The starting design was a 125-residue nanobody modelled against an IclR family transcriptional regulator from Acetobacteraceae. Every structure and binding effect described here was computed, and none was measured.

Target sequence: MTEADSEISLTFVKGLAVLRAFGKGKEGMTVAELAREVGQTRATTRRLVRTLEMLGYVTADGTRYMPTPLTLKLGLGFLHSRSIGQLVSPVLHEESLVVGEPVSLALLSGNELVYVVHVPTAAKIEMAGYTTGSSLPLVKTAMGLATLAFRSRAGAIALLPPDLPAPDQQALEQALDTIKAQGFAHVPDVNGKAFHAIAVPAFGLKTQDAVGALGIVYPNGQYDIDHLHDVIVPNLHKCARYIATAL

Starting nanobody: QVQLVESGGGLVQAGGSLRLSCAASGSKHIMNVMGWYRQAPGKQRELVAAITSIGKTNYADSVKGRFTISRGNAKNTVYLQMNSLSVEDTAVYYCAATTLVIFGPDFNEEGFHYWGQGTQVTVSS

Residues are numbered sequentially along each chain, without an antibody numbering scheme. The binder's CDR3 loop supplied much of the interface. Its Leu100 lay against the target's strand residues His186, Val187, Pro188 and His196. Next door, Val101 formed a backbone-to-backbone hydrogen bond with His186 and touched Ala175 and Ile179, while Phe103 met a helical patch of the target made of Leu145, Ala171, Leu172 and Ala175.

Around this centre, Ile54 and Lys56 of CDR2 rested on the target's Gln174. In CDR1, His29 hydrogen-bonded to the target's Asp226 and Asp230, and Asn32 to its Gln182. Each trial modified the best design so far, called the incumbent, and was compared with it.

## Trial 1: Thr99→Asn

The CDR3 substitution Thr99→Asn was predicted to be neutral. Asparagine sat against the target's Ile225 and His229 just as threonine had, suggesting that either small polar side chain could fill the spot. The binder's Ser27 also gained a hydrogen bond to the target's Asp226, but the starting design remained the incumbent.

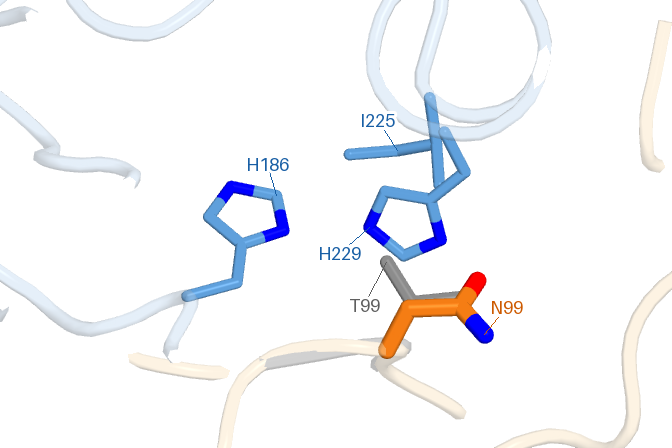
Thr99→Asn, with the old side chain in gray, the new one in orange, and target residues His186, Ile225 and His229 in blue. Here and below, any dashes link polar atoms that lie close in one sampled model; a bond that most other predictions lack is treated as absent in the text.

## Trial 2: Thr99→Ser and Leu100→Trp

Pairing Thr99→Ser with Leu100→Trp in CDR3 gave a design that was inferior by the score and was dropped. It could not be placed reliably on the target, so there were no new contacts to interpret. Tryptophan may have been too bulky for leucine's place on the strands, though the two substitutions were not tested separately.

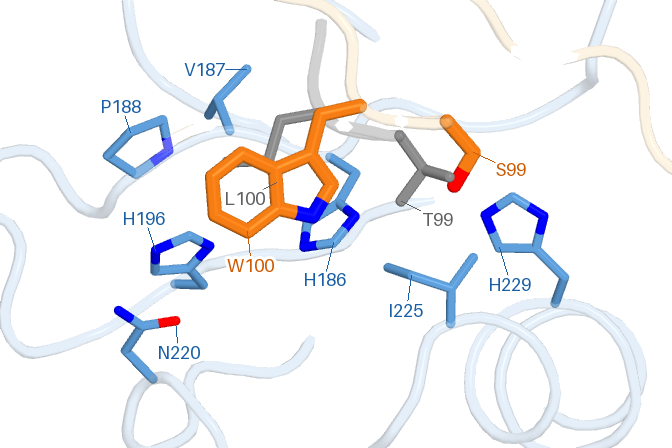
Thr99→Ser and Leu100→Trp, shown with target residues including His186, Pro188, His196, Ile225 and His229.

## Trial 3: Lys56→Arg and Phe103→Val

With Lys56→Arg in CDR2 and Phe103→Val in CDR3, predicted binding was far stronger. Arginine kept lysine's contact with the target's Gln174, added a hydrogen bond to it and reached Ala171. Valine touched only Leu145 of the patch that phenylalanine had covered. Elsewhere, the binder's Pro105 settled against Ala171, and its Ser27 bonded to Asp226.

Arginine's broad, hydrogen-donating tip may have suited the helix surface, and a smaller residue at 103 may have let CDR3 sit more comfortably. Neither can be credited alone, and both were carried forward.

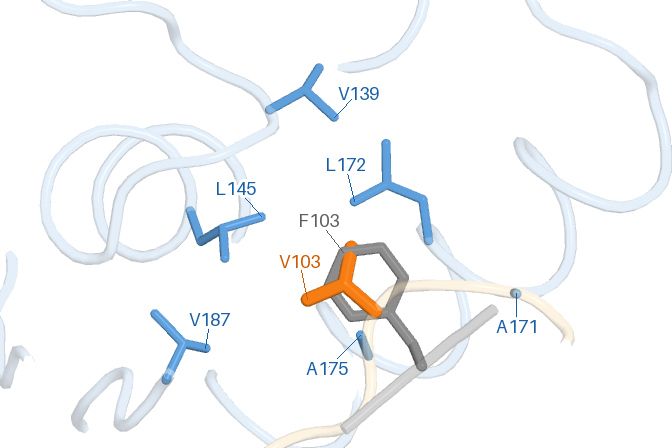
Phe103→Val beside target residues including Leu145, Ala171, Leu172 and Ala175.

## Trial 4: Arg56→Ile

The modelled interaction got weaker with Arg56→Ile in CDR2. Isoleucine only grazed the target's Gln174, losing both the hydrogen bond and the contact with Ala171. CDR1 also lost contacts, while CDR3 gained some. A short, nonpolar side chain seemed a poor match for a position that had to reach a polar partner, and the incumbent kept Arg56.

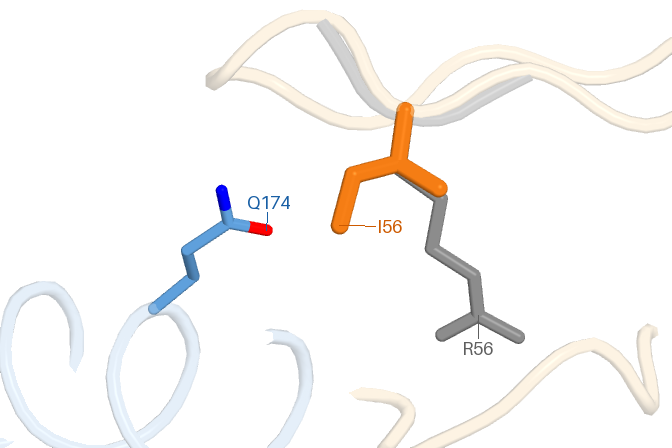
Arg56→Ile near the target's Gln174, with the old binder laid onto the new pose.

## Trial 5: Ser27→Met and Gly104→Leu

Together, Ser27→Met in CDR1 and Gly104→Leu in CDR3 were predicted to be deleterious. Methionine gave up serine's hydrogen bond to the target's Asp226 and found no lasting partner, while the binder's His29 lost its hold on Ile225, Asp226 and Asp230. Glycine had only brushed the target's Ala171, whereas leucine lay against Asp168.

Trading polar bonds for a greasy contact with a charged residue could explain the result, although either substitution might have been responsible. Neither was kept.

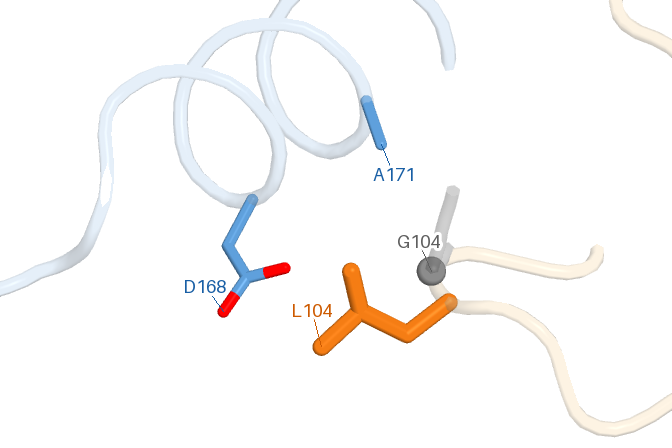
Gly104→Leu with the target's Asp168 and Ala171.

## Trial 6: Gly111→Asn

Gly111→Asn, further along CDR3, was predicted to be advantageous. Glycine had made no consistent contact, but asparagine leaned on the target's Pro188 and hydrogen-bonded to His196. The binder's Glu110 gained a backbone hydrogen bond to Asn220, and its Thr99 and Val103 added packing, although CDR1 lost contacts.

A side chain here probably helped by extending the interface over the strands that Leu100 already touched. Asn111 became part of the incumbent.

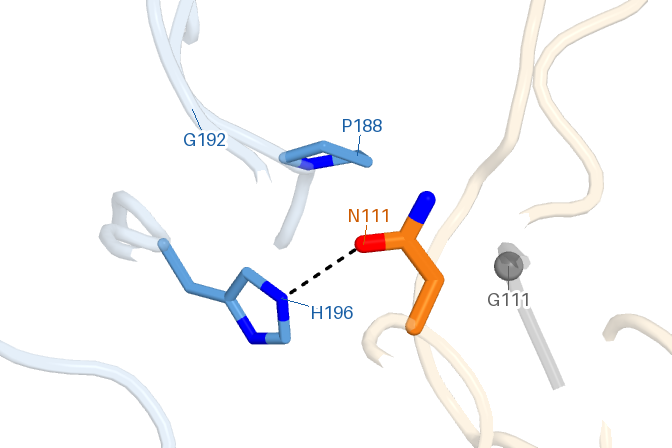
Gly111→Asn with the target's Pro188, Gly192 and His196.

## Trial 7: Leu100→Gly

Predicted binding was far weaker after Leu100→Gly in CDR3. Leucine's packing across the target's His186, Val187, Pro188 and His196 shrank to a faint touch on His186, and the binder's Glu110 and Asn111 lost their hydrogen bonds. Removing the side chain probably left a gap in the middle of the interface and made the loop more flexible. The incumbent was unchanged.

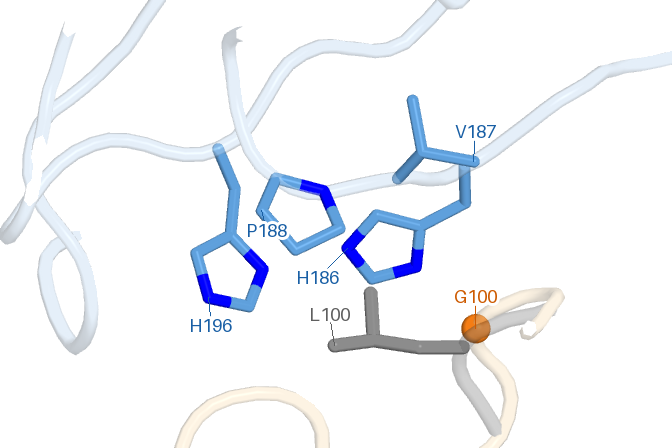
Leu100→Gly with the target's His186, Val187, Pro188 and His196.

## Trial 8: Val103→Ile

Val103→Ile in CDR3 was predicted to be tolerated, with no clear gain. Valine by now touched the target's Leu145 and Leu172, and isoleucine added Ala171 and Ala175, while the binder's Thr99 lost contact with Ile225. This hydrophobic patch appeared to accept either branched side chain, without rewarding wider coverage. Val103 stayed.

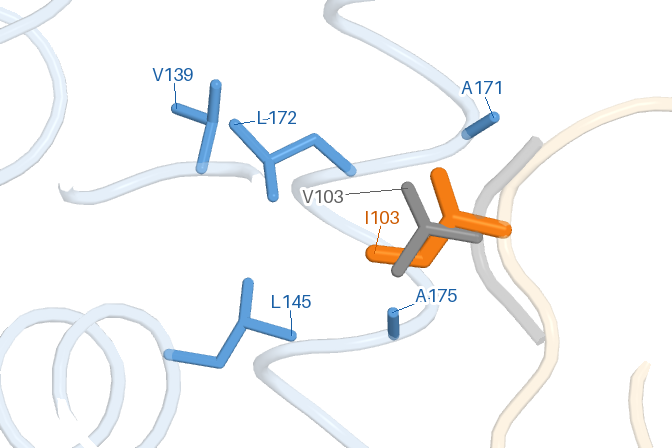
Val103→Ile among the target's Val139, Leu145, Ala171, Leu172 and Ala175.

## Trial 9: Asn111→Asp

The modelled interaction was about as strong with Asn111→Asp in CDR3. Aspartate lost the hydrogen bond to the target's His196 and only skimmed Pro188 and Lys193. The binder's Ser27 and His29 regained contacts, while other interactions disappeared, including a salt bridge from its Lys28 to the target's Asp230.

These shifts may have cancelled out, and the His196 bond looked dispensable. The incumbent retained Asn111.

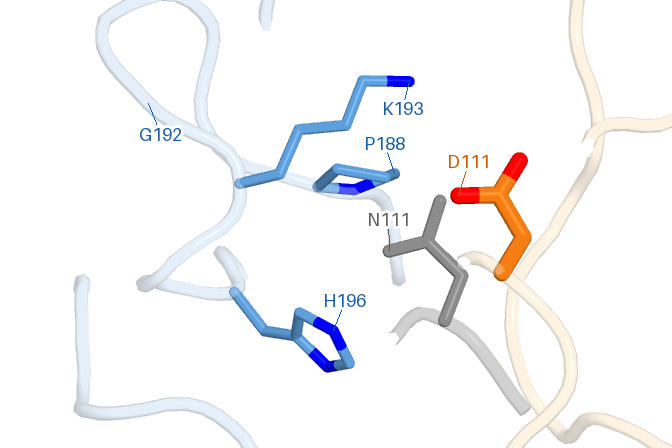
Asn111→Asp with the target's Pro188, Gly192, Lys193 and His196.

## Trial 10: His113→Tyr

Near the end of CDR3, His113→Tyr was neither superior nor inferior by the score. Histidine had rested on the target's Ile225. Tyrosine kept that contact, pressed against His186 and His196, and hydrogen-bonded to both of them and to Tyr218. The contacts do not explain why this richer network brought no benefit, and the substitution was not carried forward.

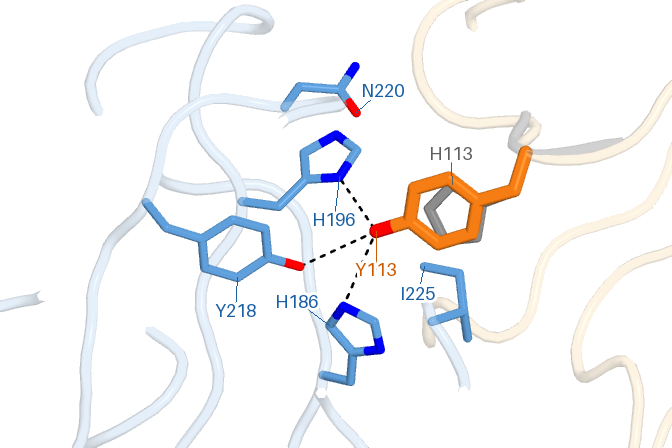
His113→Tyr with the target's His186, His196, Tyr218, Asn220 and Ile225.

## Trial 11: Leu100→Tyr

Leu100→Tyr in CDR3 was predicted to be severely damaging. Tyrosine touched the same target strand residues as leucine and even hydrogen-bonded to His196, but the binder's Glu110 and Asn111 lost their bonds to Asn220 and His196. The large, flat ring may have fitted poorly and disturbed the rest of the loop. Leucine stayed in place.

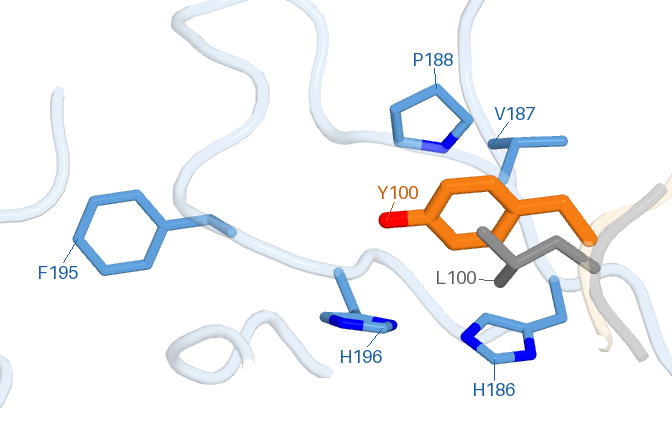
Leu100→Tyr with the target's His186, Val187, Pro188, Phe195 and His196.

## Trial 12: Ile54→His

In CDR2, Ile54→His made the modelled interaction stronger. Isoleucine had simply rested against the target's Gln174. Histidine preserved that contact and added hydrogen bonds to the backbone of Gln174 and to Thr178. Its ring nitrogens can donate or accept such bonds, which probably suited this polar stretch of helix better than a hydrocarbon did. This variant became the incumbent.

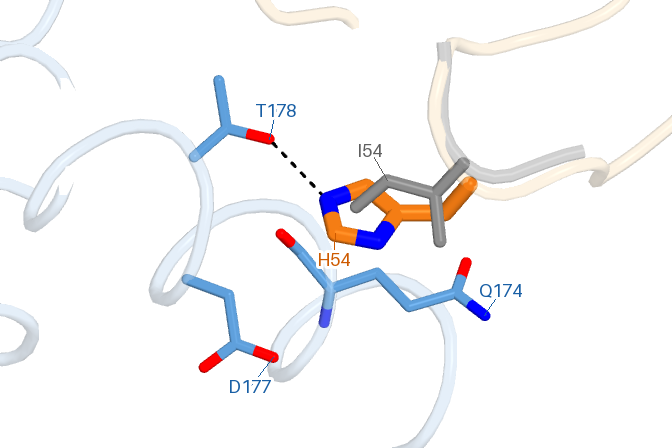
Ile54→His beside the target's Gln174, Asp177 and Thr178.

## Trial 13: His54→Arg and Asn58→His

The CDR2 pair His54→Arg and Asn58→His was predicted to be neutral. Arginine still touched the target's Gln174 and bonded to Thr178, but it also lay against Asp177 and moved its backbone hydrogen bond there. Binder position 58 had no stable target contact before or after. The result was consistent with position 54 accepting different hydrogen-bonding side chains, and neither substitution was adopted.

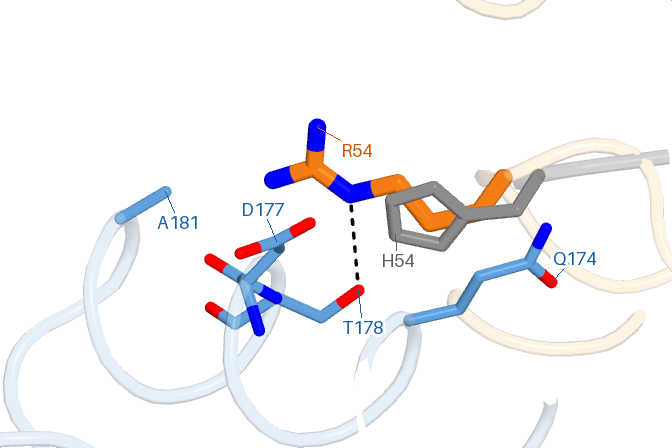
His54→Arg beside the target's Gln174, Asp177, Thr178 and Ala181.

## Trial 14: Leu100→Asn

The design with Leu100→Asn in CDR3 was far inferior by the score and was set aside. Asparagine still met the target's His186, Val187 and Pro188 and hydrogen-bonded to His186, but it no longer reached His196, which also lost its bond from the binder's Asn111. Asparagine branches much as leucine does, so the likely cost was burying a smaller, polar group where a hydrophobic one had fitted.

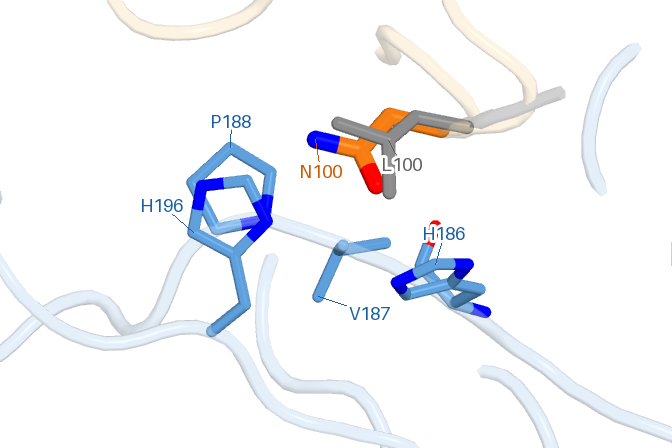
Leu100→Asn with the target's His186, Val187, Pro188 and His196.

## Trial 15: Asn111→Glu

Predicted binding was essentially unchanged by Asn111→Glu in CDR3. Glutamate stayed against the target's Pro188 but made no hydrogen bond to His196. As with aspartate, this suggested that having a side chain here mattered more than forming that particular bond. The incumbent kept asparagine.

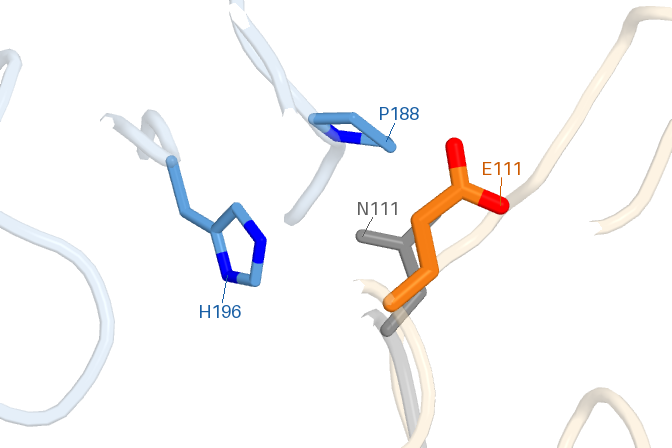
Asn111→Glu with the target's Pro188 and His196.

## What this target wants from a binder

The best design overall came from trial 12. It carried Ile54→His, Lys56→Arg, Phe103→Val and Gly111→Asn. Its interface was modelled with confidence, and its predicted binding was far stronger than that of the starting design.

Final nanobody: QVQLVESGGGLVQAGGSLRLSCAASGSKHIMNVMGWYRQAPGKQRELVAAITSHGRTNYADSVKGRFTISRGNAKNTVYLQMNSLSVEDTAVYYCAATTLVIVGPDFNEENFHYWGQGTQVTVSS

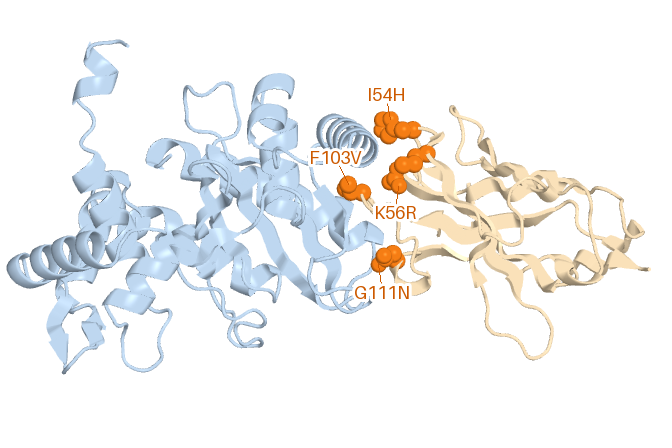
The whole final complex, with the target in pale blue, the binder in pale orange and the side chains that differ from the start as orange spheres.

The predictions favored a hydrophobic CDR3 centre of the right size. That meant Leu100 on the target's strands around His186 and Pro188, with valine or isoleucine at binder position 103 near the target's Leu172. The binder's Val101 paired its backbone with His186, and its Lys28 and Asn32 made polar links to Asp230 and Gln182, though none of these was varied.

Around that centre, the predictions favored polar side chains: a hydrogen-bonding residue such as histidine at 54, facing the target's Gln174 and Thr178, and arginine over isoleucine at 56. At 111, asparagine was preferred to glycine, with aspartate and glutamate doing about as well as asparagine.

The clearest thing to avoid was replacing Leu100, where glycine, tyrosine and asparagine all brought large predicted losses. The pairs Ser99 with Trp100 and Met27 with Leu104 were also disfavored. Extra contacts alone, as with Ile103 or Tyr113, were not enough to strengthen predicted binding.